The target is a KTSC domain-containing protein from Mycobacteriaceae.

Target sequence: MKFDDTYFSKEDRYSLGVESTSGRYYASIPVSNGIVDYEEYYELSPAQYREFLADSTAALAFIEACRRHECDGLLLQQPGSNRGTPV

Starting minibinder: SLLRRLLLRKLEVRFFASVVSLFDNFPEADEVIEALERSLERNPDVAQLFKDILEEFSLDEVEETIRNLAGGNEFITSVIMNYVKEFLRNQ

Predicted complex (target, then binder):
Amino acid sequence: MKFDDTYFSKEDRYSLGVESTSGRYYASIPVSNGIVDYEEYYELSPAQYREFLADSTAALAFIEACRRHECDGLLLQQPGSNRGTPV
Amino acid sequence: SLLRRLLLRKLEVRFFASVVSLFDNFPEADEVIEALERSLERNPDVAQLFKDILEEFSLDEVEETIRNLAGGNEFITSVIMNYVKEFLRNQ
Repeated sequence: MKFDDTYFSKEDRYSLGVESTSGRYYASIPVSNGIVDYEEYYELSPAQYREFLADSTAALAFIEACRRHECDGLLLQQPGSNRGTPV
Repeated sequence: SLLRRLLLRKLEVRFFASVVSLFDNFPEADEVIEALERSLERNPDVAQLFKDILEEFSLDEVEETIRNLAGGNEFITSVIMNYVKEFLRNQ
């Protein structure tokens, strides 16, 4: 997979982008289980992607649901045994 | 100084423990290295810590630390050490 960020929210700590191998859209958040963080990527429909680029309040609501592990079915990479927590 | 070296030894262990743990979350070594690179790019303090560690300790010392944290796993050790060597070459 190759994740290409198209938008980055420094304040709300999430990204939007395109996974260029499949053409799938995503929202991503940083997580950590130590000093080194990594990204968790959640699939977006094309409509969601366009909405979240235009409406940061809608994006943040979705991101907060991801942080609560309410969107795990959308994860593009399944979490391992030592899953990080949102940072 | 000796105090600086002792502090950096503890931080070295924490840093590389965090890197080794990424192998629990990603099936492929390339994904682990990409995560490490992205973290260094977005977190200047973590990047500076990495530089300070590599300045303080030899490659042999770093490799021993990583091997111990990886439980002797030679694949994990070599993947991380290849990145360390490449990072130093590009300084």

Nothing here is measured experimentally: the structures are predicted, and each effect is judged from a model's rating of the interface.

## Variant 1

N25->D, in binder helix 1, is far inferior to the start by the score. N25 rests against target Y38 and hydrogen bonds to the target backbone at G80 and N82, whereas D25 yields no reliable pose. Aspartate has a similar shape but is charged and cannot donate hydrogen bonds, which probably suits this loop poorly. The start remains the running best.

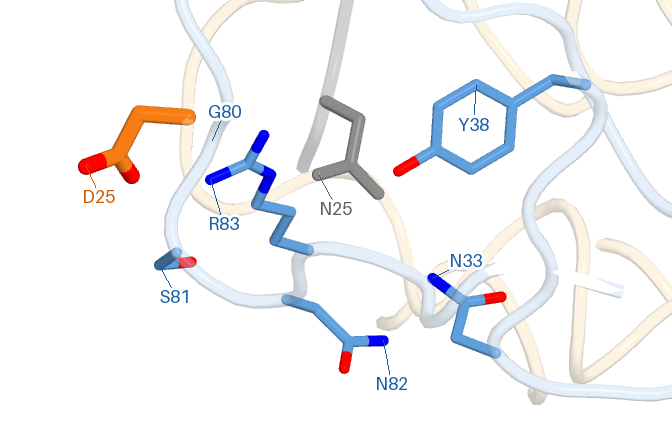
N25->D laid onto the earlier pose, with the old side chain gray, the new one orange, and target residues including Y38, G80 and N82 blue. Each close-up shows one of several predicted models, with close polar atoms joined by dashes; a bond that most other predictions lack is treated as absent in the text.

## Variant 2

E12->M, in helix 1, is predicted to boost binding and becomes the running best. Neither side chain holds a steady contact with the target, so the contacts do not explain the gain. An indirect effect on the helix or on the binder's charge is possible.

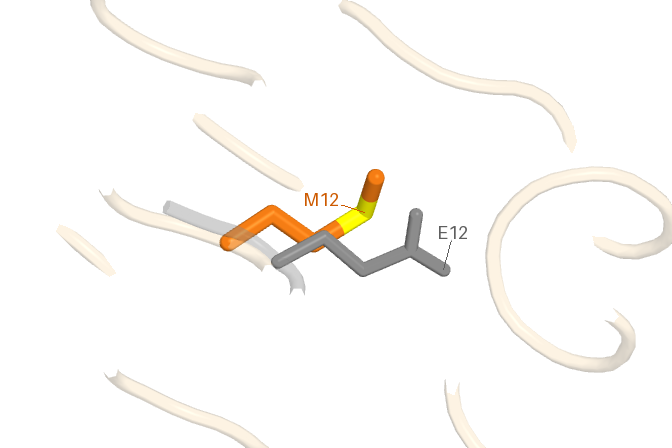
E12->M, with no target residue near enough to draw.

## Variant 3

F26->H, in the loop after helix 1, is computed to be strongly unfavorable and is set aside. Both rings lie against target Y38. Elsewhere, binder E31 gains a hydrogen bond to target Q77 and binder S39 loses one to target D37. These modest changes do not clearly account for so large a drop.

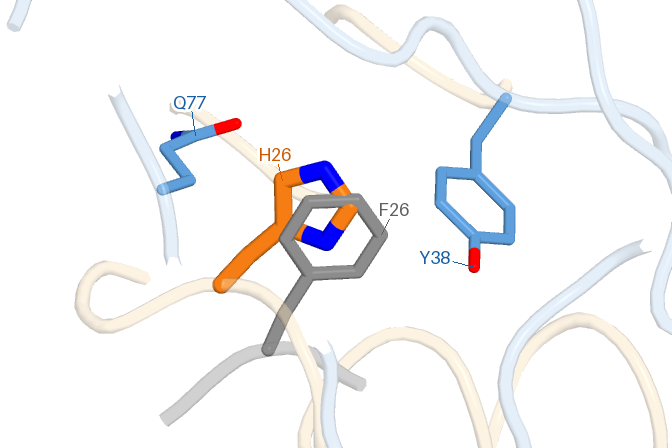
F26->H beside target Y38 and Q77.

## Variant 4

With V46->F in helix 3, the design is much less likely to bind, by the model. V46 makes hydrophobic contact with target I35, and with F46 the binder cannot be placed with confidence. Phenylalanine is also nonpolar, so its bulk is the likely problem.

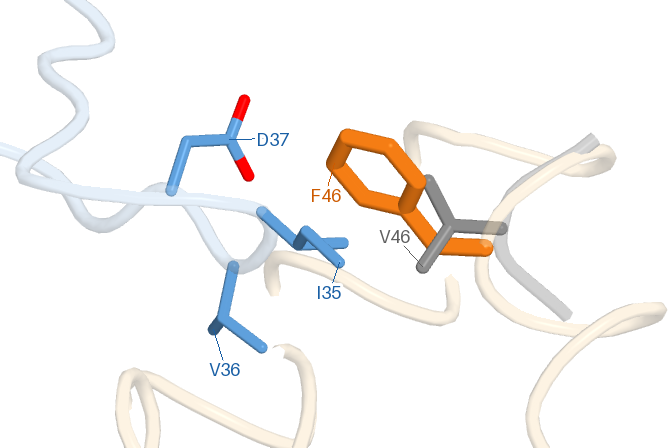
V46->F near target I35, V36 and D37.

## Variant 5

A47->K, in helix 3, leaves predicted binding about the same. Neither residue engages the target consistently, which may be why the added length and charge are tolerated. The running best still carries only E12->M.

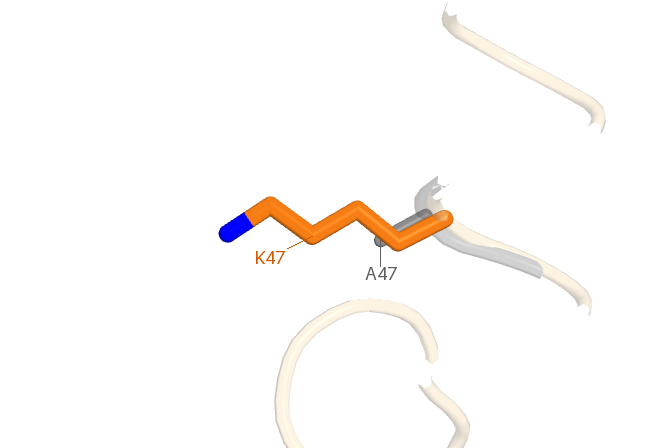
A47->K, with no target residue within drawing range.

## Variant 6

L36->Y, in helix 2, is predicted to diminish binding sharply. L36 sits against target V36, pairing aliphatic side chains, while the tyrosine variant has no dependable pose. A rigid ring with a polar tip probably fits badly in the space that leucine fills.

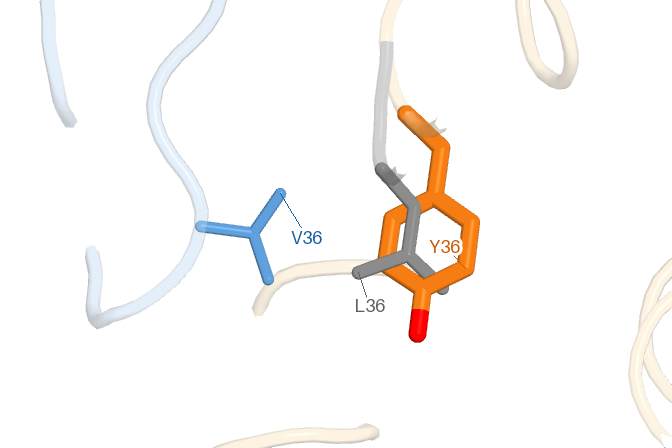
L36->Y next to target V36.

## Variant 7

N25->Q, in helix 1, is far inferior to the running best by the score. Q25 keeps the contact with target Y38 and the bond to the G80 backbone. It also hydrogen bonds to Y38 and reaches target P79, but gives up the N82 backbone.

The binder shifts as well. Its S18 and S21 gain hydrogen bonds to target N33 and N82 respectively, while its R14, F15 and S18 lose packing against target I35, V36 and G34, in that order. The longer amide seems to be accommodated at the expense of packing along helix 1. Taken with N25->D, this suggests that both length and chemistry matter here.

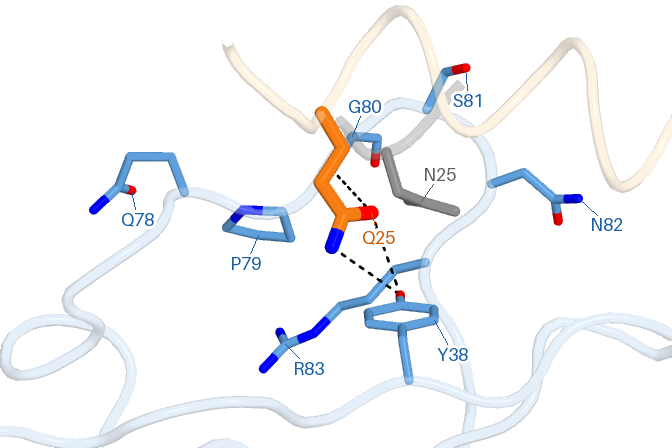
N25->Q with target Y38 and the stretch from Q78 to R83.

## Variant 8

L7->R + N25->Q + F26->H, spanning helix 1 and the following loop, is computed to be highly unfavorable. Binder L7 has no regular target contact, but N25 and F26 both lean on target Y38, and N25 bonds to the G80 and N82 backbone. No trustworthy pose emerges for the variant. The substitutions at 25 and 26 are each costly alone on this background and could explain the result, leaving the effect of L7->R unknown.

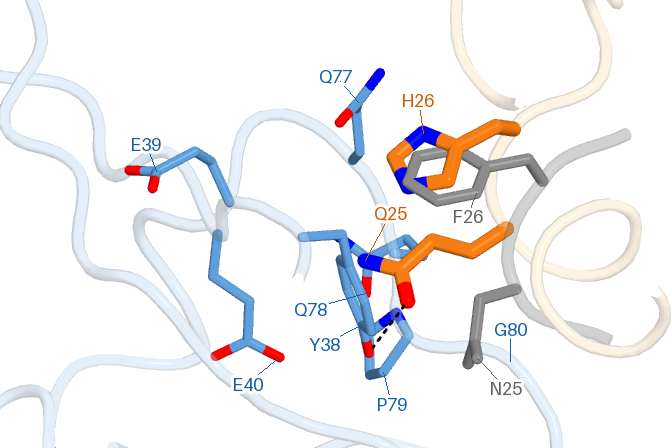
N25->Q + F26->H among target residues including Y38, Q77, P79 and G80.

## Variant 9

S39->Y, in helix 2, makes binding much less likely, by the model. S39 fits closely against target D37 and hydrogen bonds to both its side chain and its backbone. With Y39, the binder's placement is uncertain. Tyrosine retains a hydroxyl but presumably holds it too far out to make the same bonds.

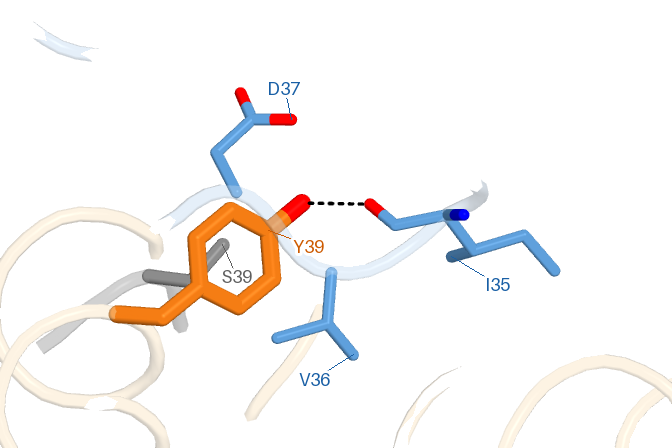
S39->Y alongside target I35, V36 and D37.

## Variant 10

L69->A, in helix 4, is superior by the score and joins E12->M in the running best. The position has no persistent target contact before or after. The smaller side chain might adjust how the binder's helices pack together, but the contacts offer no explanation.

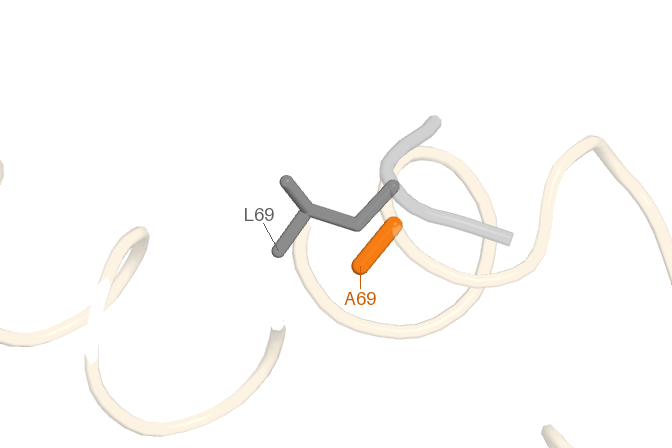
L69->A, with no target residue close enough to appear.

## Variant 11

F26->H + R38->K + A47->K is predicted to boost binding, and all three substitutions enter the running best. In binder helix 2, R38 forms salt bridges with target D5 and E39. K38 keeps the D5 bridge and the packing against E39, trading the E39 bridge for a hydrogen bond to target Y41. Binder R42 also gains a hydrogen bond to target S15. In the binder's loop, H26 meets target Y38 as F26 does, and K47 in helix 3 stays out of the interface.

R38->K is a plausible source of the gain, but no variant isolates it. F26->H is strongly unfavorable alone, before L69->A is present, so its effect appears to depend on the surrounding sequence.

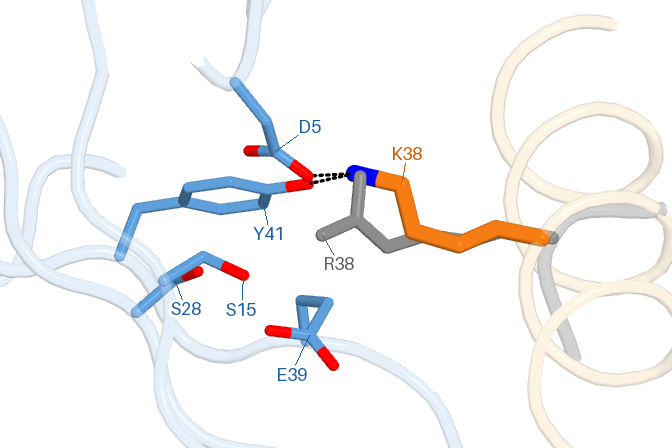
R38->K with target D5, S15, S28, E39 and Y41.

## Variant 12

S21->A, in helix 1, is computed to be roughly neutral and is not carried forward. S21 hydrogen bonds to target N33, while A21 only grazes N33 and N82. That bond apparently adds little, perhaps because water can satisfy the same groups.

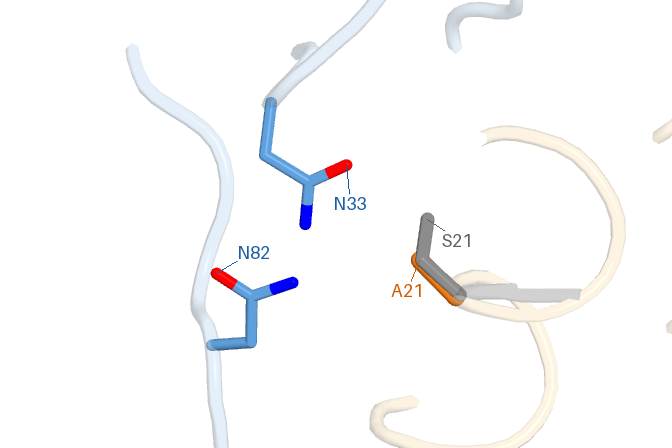
S21->A near target N33 and N82.

## Variant 13

K38->V, in helix 2, is predicted to diminish binding greatly. V38 loses lysine's salt bridge to target D5 and hydrogen bond to Y41, and scarcely reaches E39. Binder R42 picks up a salt bridge to target E39 but loses its contacts with target F8 and S15. Since arginine and lysine both engage this acidic patch, the position probably needs length and positive charge.

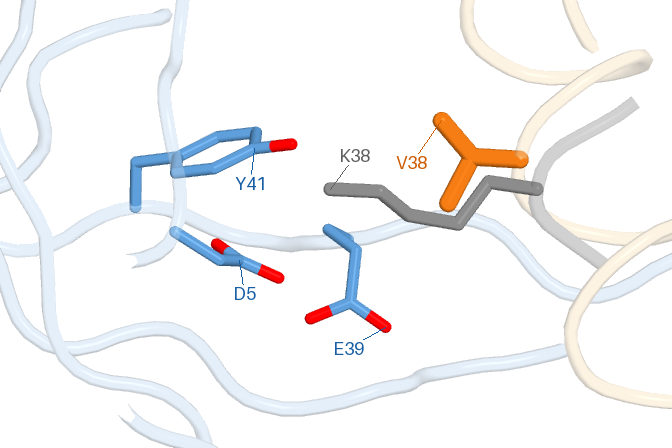
K38->V with target D5, E39 and Y41.

## Variant 14

E31->L, in helix 2, is inferior by the score. E31 only brushes target Q77, and L31 makes similarly faint contact with target M1 and Q77. Binder N25 gains packing with target G80 and a bond to the S81 backbone, but loses the hydrogen bond it makes to Y38 in the running best. Binder D24 stops packing against target N82. The cost may come from this nearby rearrangement.

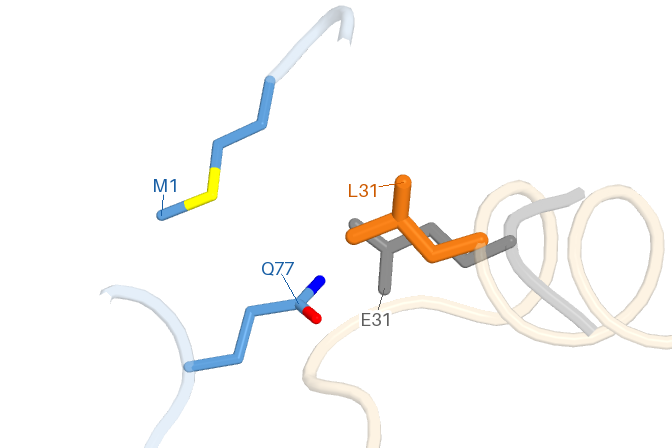
E31->L near target M1 and Q77.

## Variant 15

With D24->L in helix 1, the design is less likely to bind, by the model. Both side chains touch target N82, but only aspartate hydrogen bonds to it. Nonpolar contact seems an inadequate replacement for that bond.

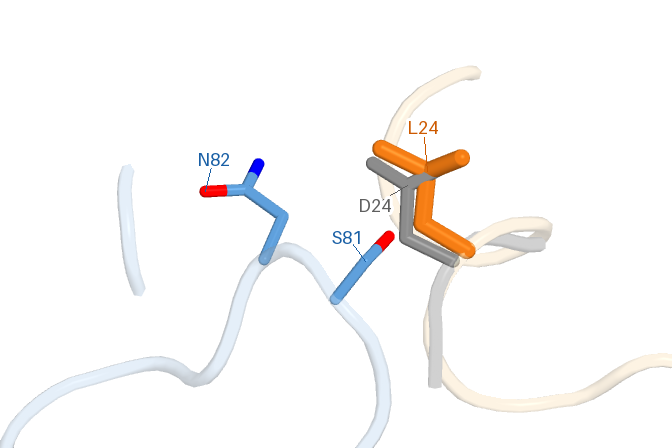
D24->L beside target S81 and N82.

## Variant 16

S18->I + A35->H + S39->R, across helices 1 and 2, is computed to be very unfavorable. Binder S18 nestles against target G34, I35 and V36, hydrogen bonding to the backbone of I35 and V36. Binder A35 lightly touches target D37 and Y38, and binder S39 bonds to D37. The variant gives no reliable complex. Larger side chains probably crowd the target loop while removing the serines' bonds, although the individual effects cannot be separated.

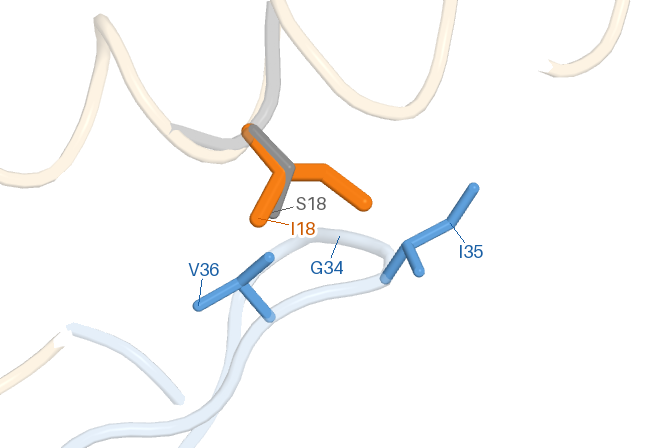
S18->I laid onto the earlier pose, with target G34, I35 and V36.

## Variant 17

S18->D + L22->P + R42->F, also across helices 1 and 2, is far inferior by the score. In the running best, S18 bonds to the target loop's backbone, L22 lies against target Y38, and R42 pairs with target D5 while contacting F8 and S15. The model finds no convincing pose for the variant. Aspartate may bury a charge, proline may distort helix 1, and phenylalanine cannot form a salt bridge, so any of them could contribute.

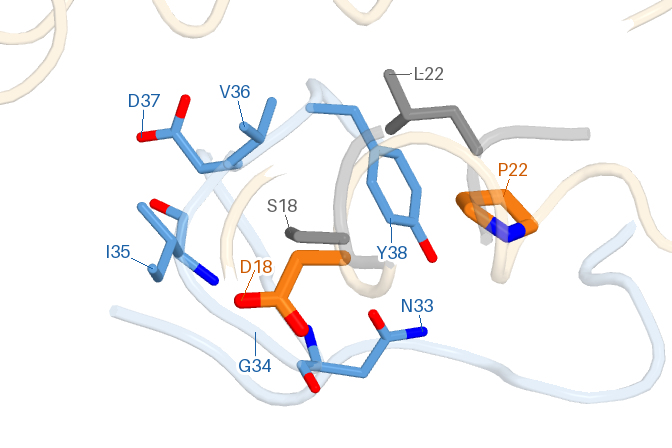
S18->D + L22->P laid onto the earlier pose, with target N33 through Y38.

## Variant 18

F15->W, in helix 1, is predicted to diminish binding severely. F15 covers target I35 and V36, whereas W15 leaves the docking uncertain. Aromatic character alone appears insufficient, with the larger indole probably too bulky for the site.

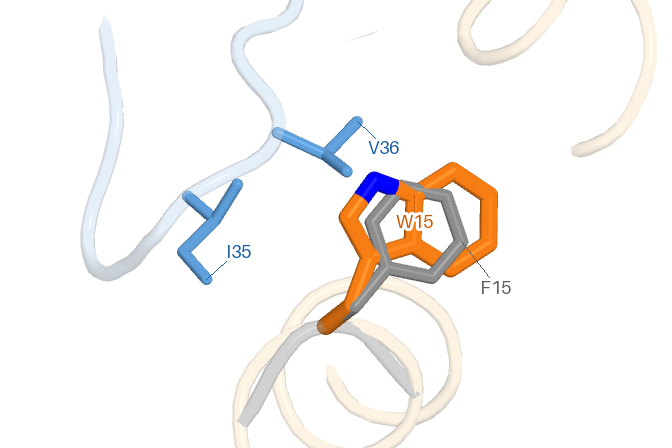
F15->W laid onto the earlier pose, next to target I35 and V36.

## Variant 19

F15->N, at the same helix 1 position, makes the design far less likely to bind, by the model. A small polar amide replaces the ring against target I35 and V36, and again no dependable pose results. Together with F15->W, this suggests that the site needs a hydrophobic group of about phenylalanine's size.

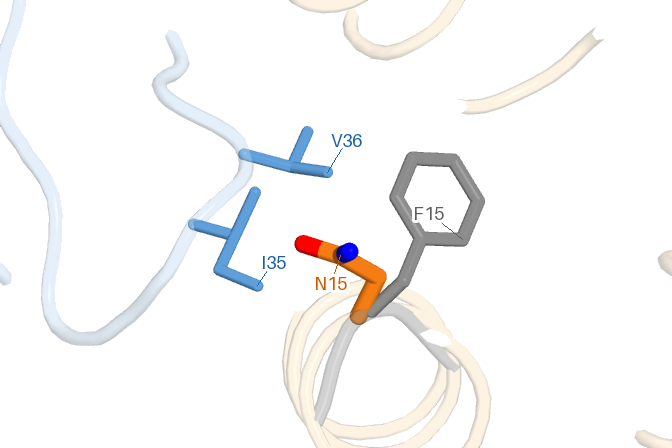
F15->N laid onto the earlier pose, next to target I35 and V36.

## The overall best and what the target wants

Variant 11 is the overall best and is far superior to the start by the score. It carries E12->M + F26->H + R38->K + A47->K + L69->A, and its interface is predicted with confidence.

Final sequence: SLLRRLLLRKLMVRFFASVVSLFDNHPEADEVIEALEKSLERNPDVKQLFKDILEEFSLDEVEETIRNAAGGNEFITSVIMNYVKEFLRNQ

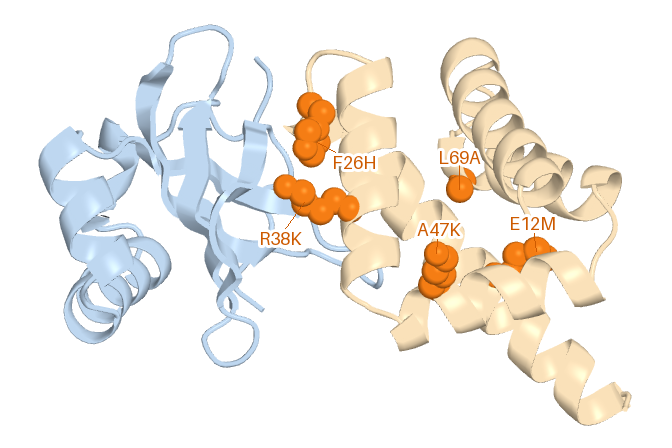
The final complex, with the target pale blue, the binder pale orange, and side chains that differ from the start shown as orange spheres.

The predictions favor a binder that fits closely around the target stretch from N33 to Y38. Binder F15, L36, V46 and L49 form a hydrophobic surface for target I35 and V36, and size appears to matter: larger rings at 15, 36 or 46 are disfavored, as is asparagine at 15. Small hydrogen-bonding side chains suit positions 18 and 39, where serines reach the target loop's backbone, though S18 is only changed in combinations.

Around target Y38 and the loop from G80 to N82, the model prefers asparagine at binder position 25 over either close relative, and aspartate over leucine at 24. Binder L22 and a ring at 26 complete the packing on Y38, with histidine at 26 acceptable only in some sequence contexts. Facing the target's strands around D5 and E39, long, positively charged side chains are favored, as in binder K38 and R42, with the direct evidence coming from position 38.

Binder positions 21 and 47 tolerate the substitutions tried, and glutamate is preferred to leucine at 31. M12 and A69 improve predicted binding without steady target contacts, so positions outside the interface are worth exploring. Within it, the predictions argue against adding bulk at close contacts, removing the positive charge at 38, or replacing the side chains that bond to the target's backbone.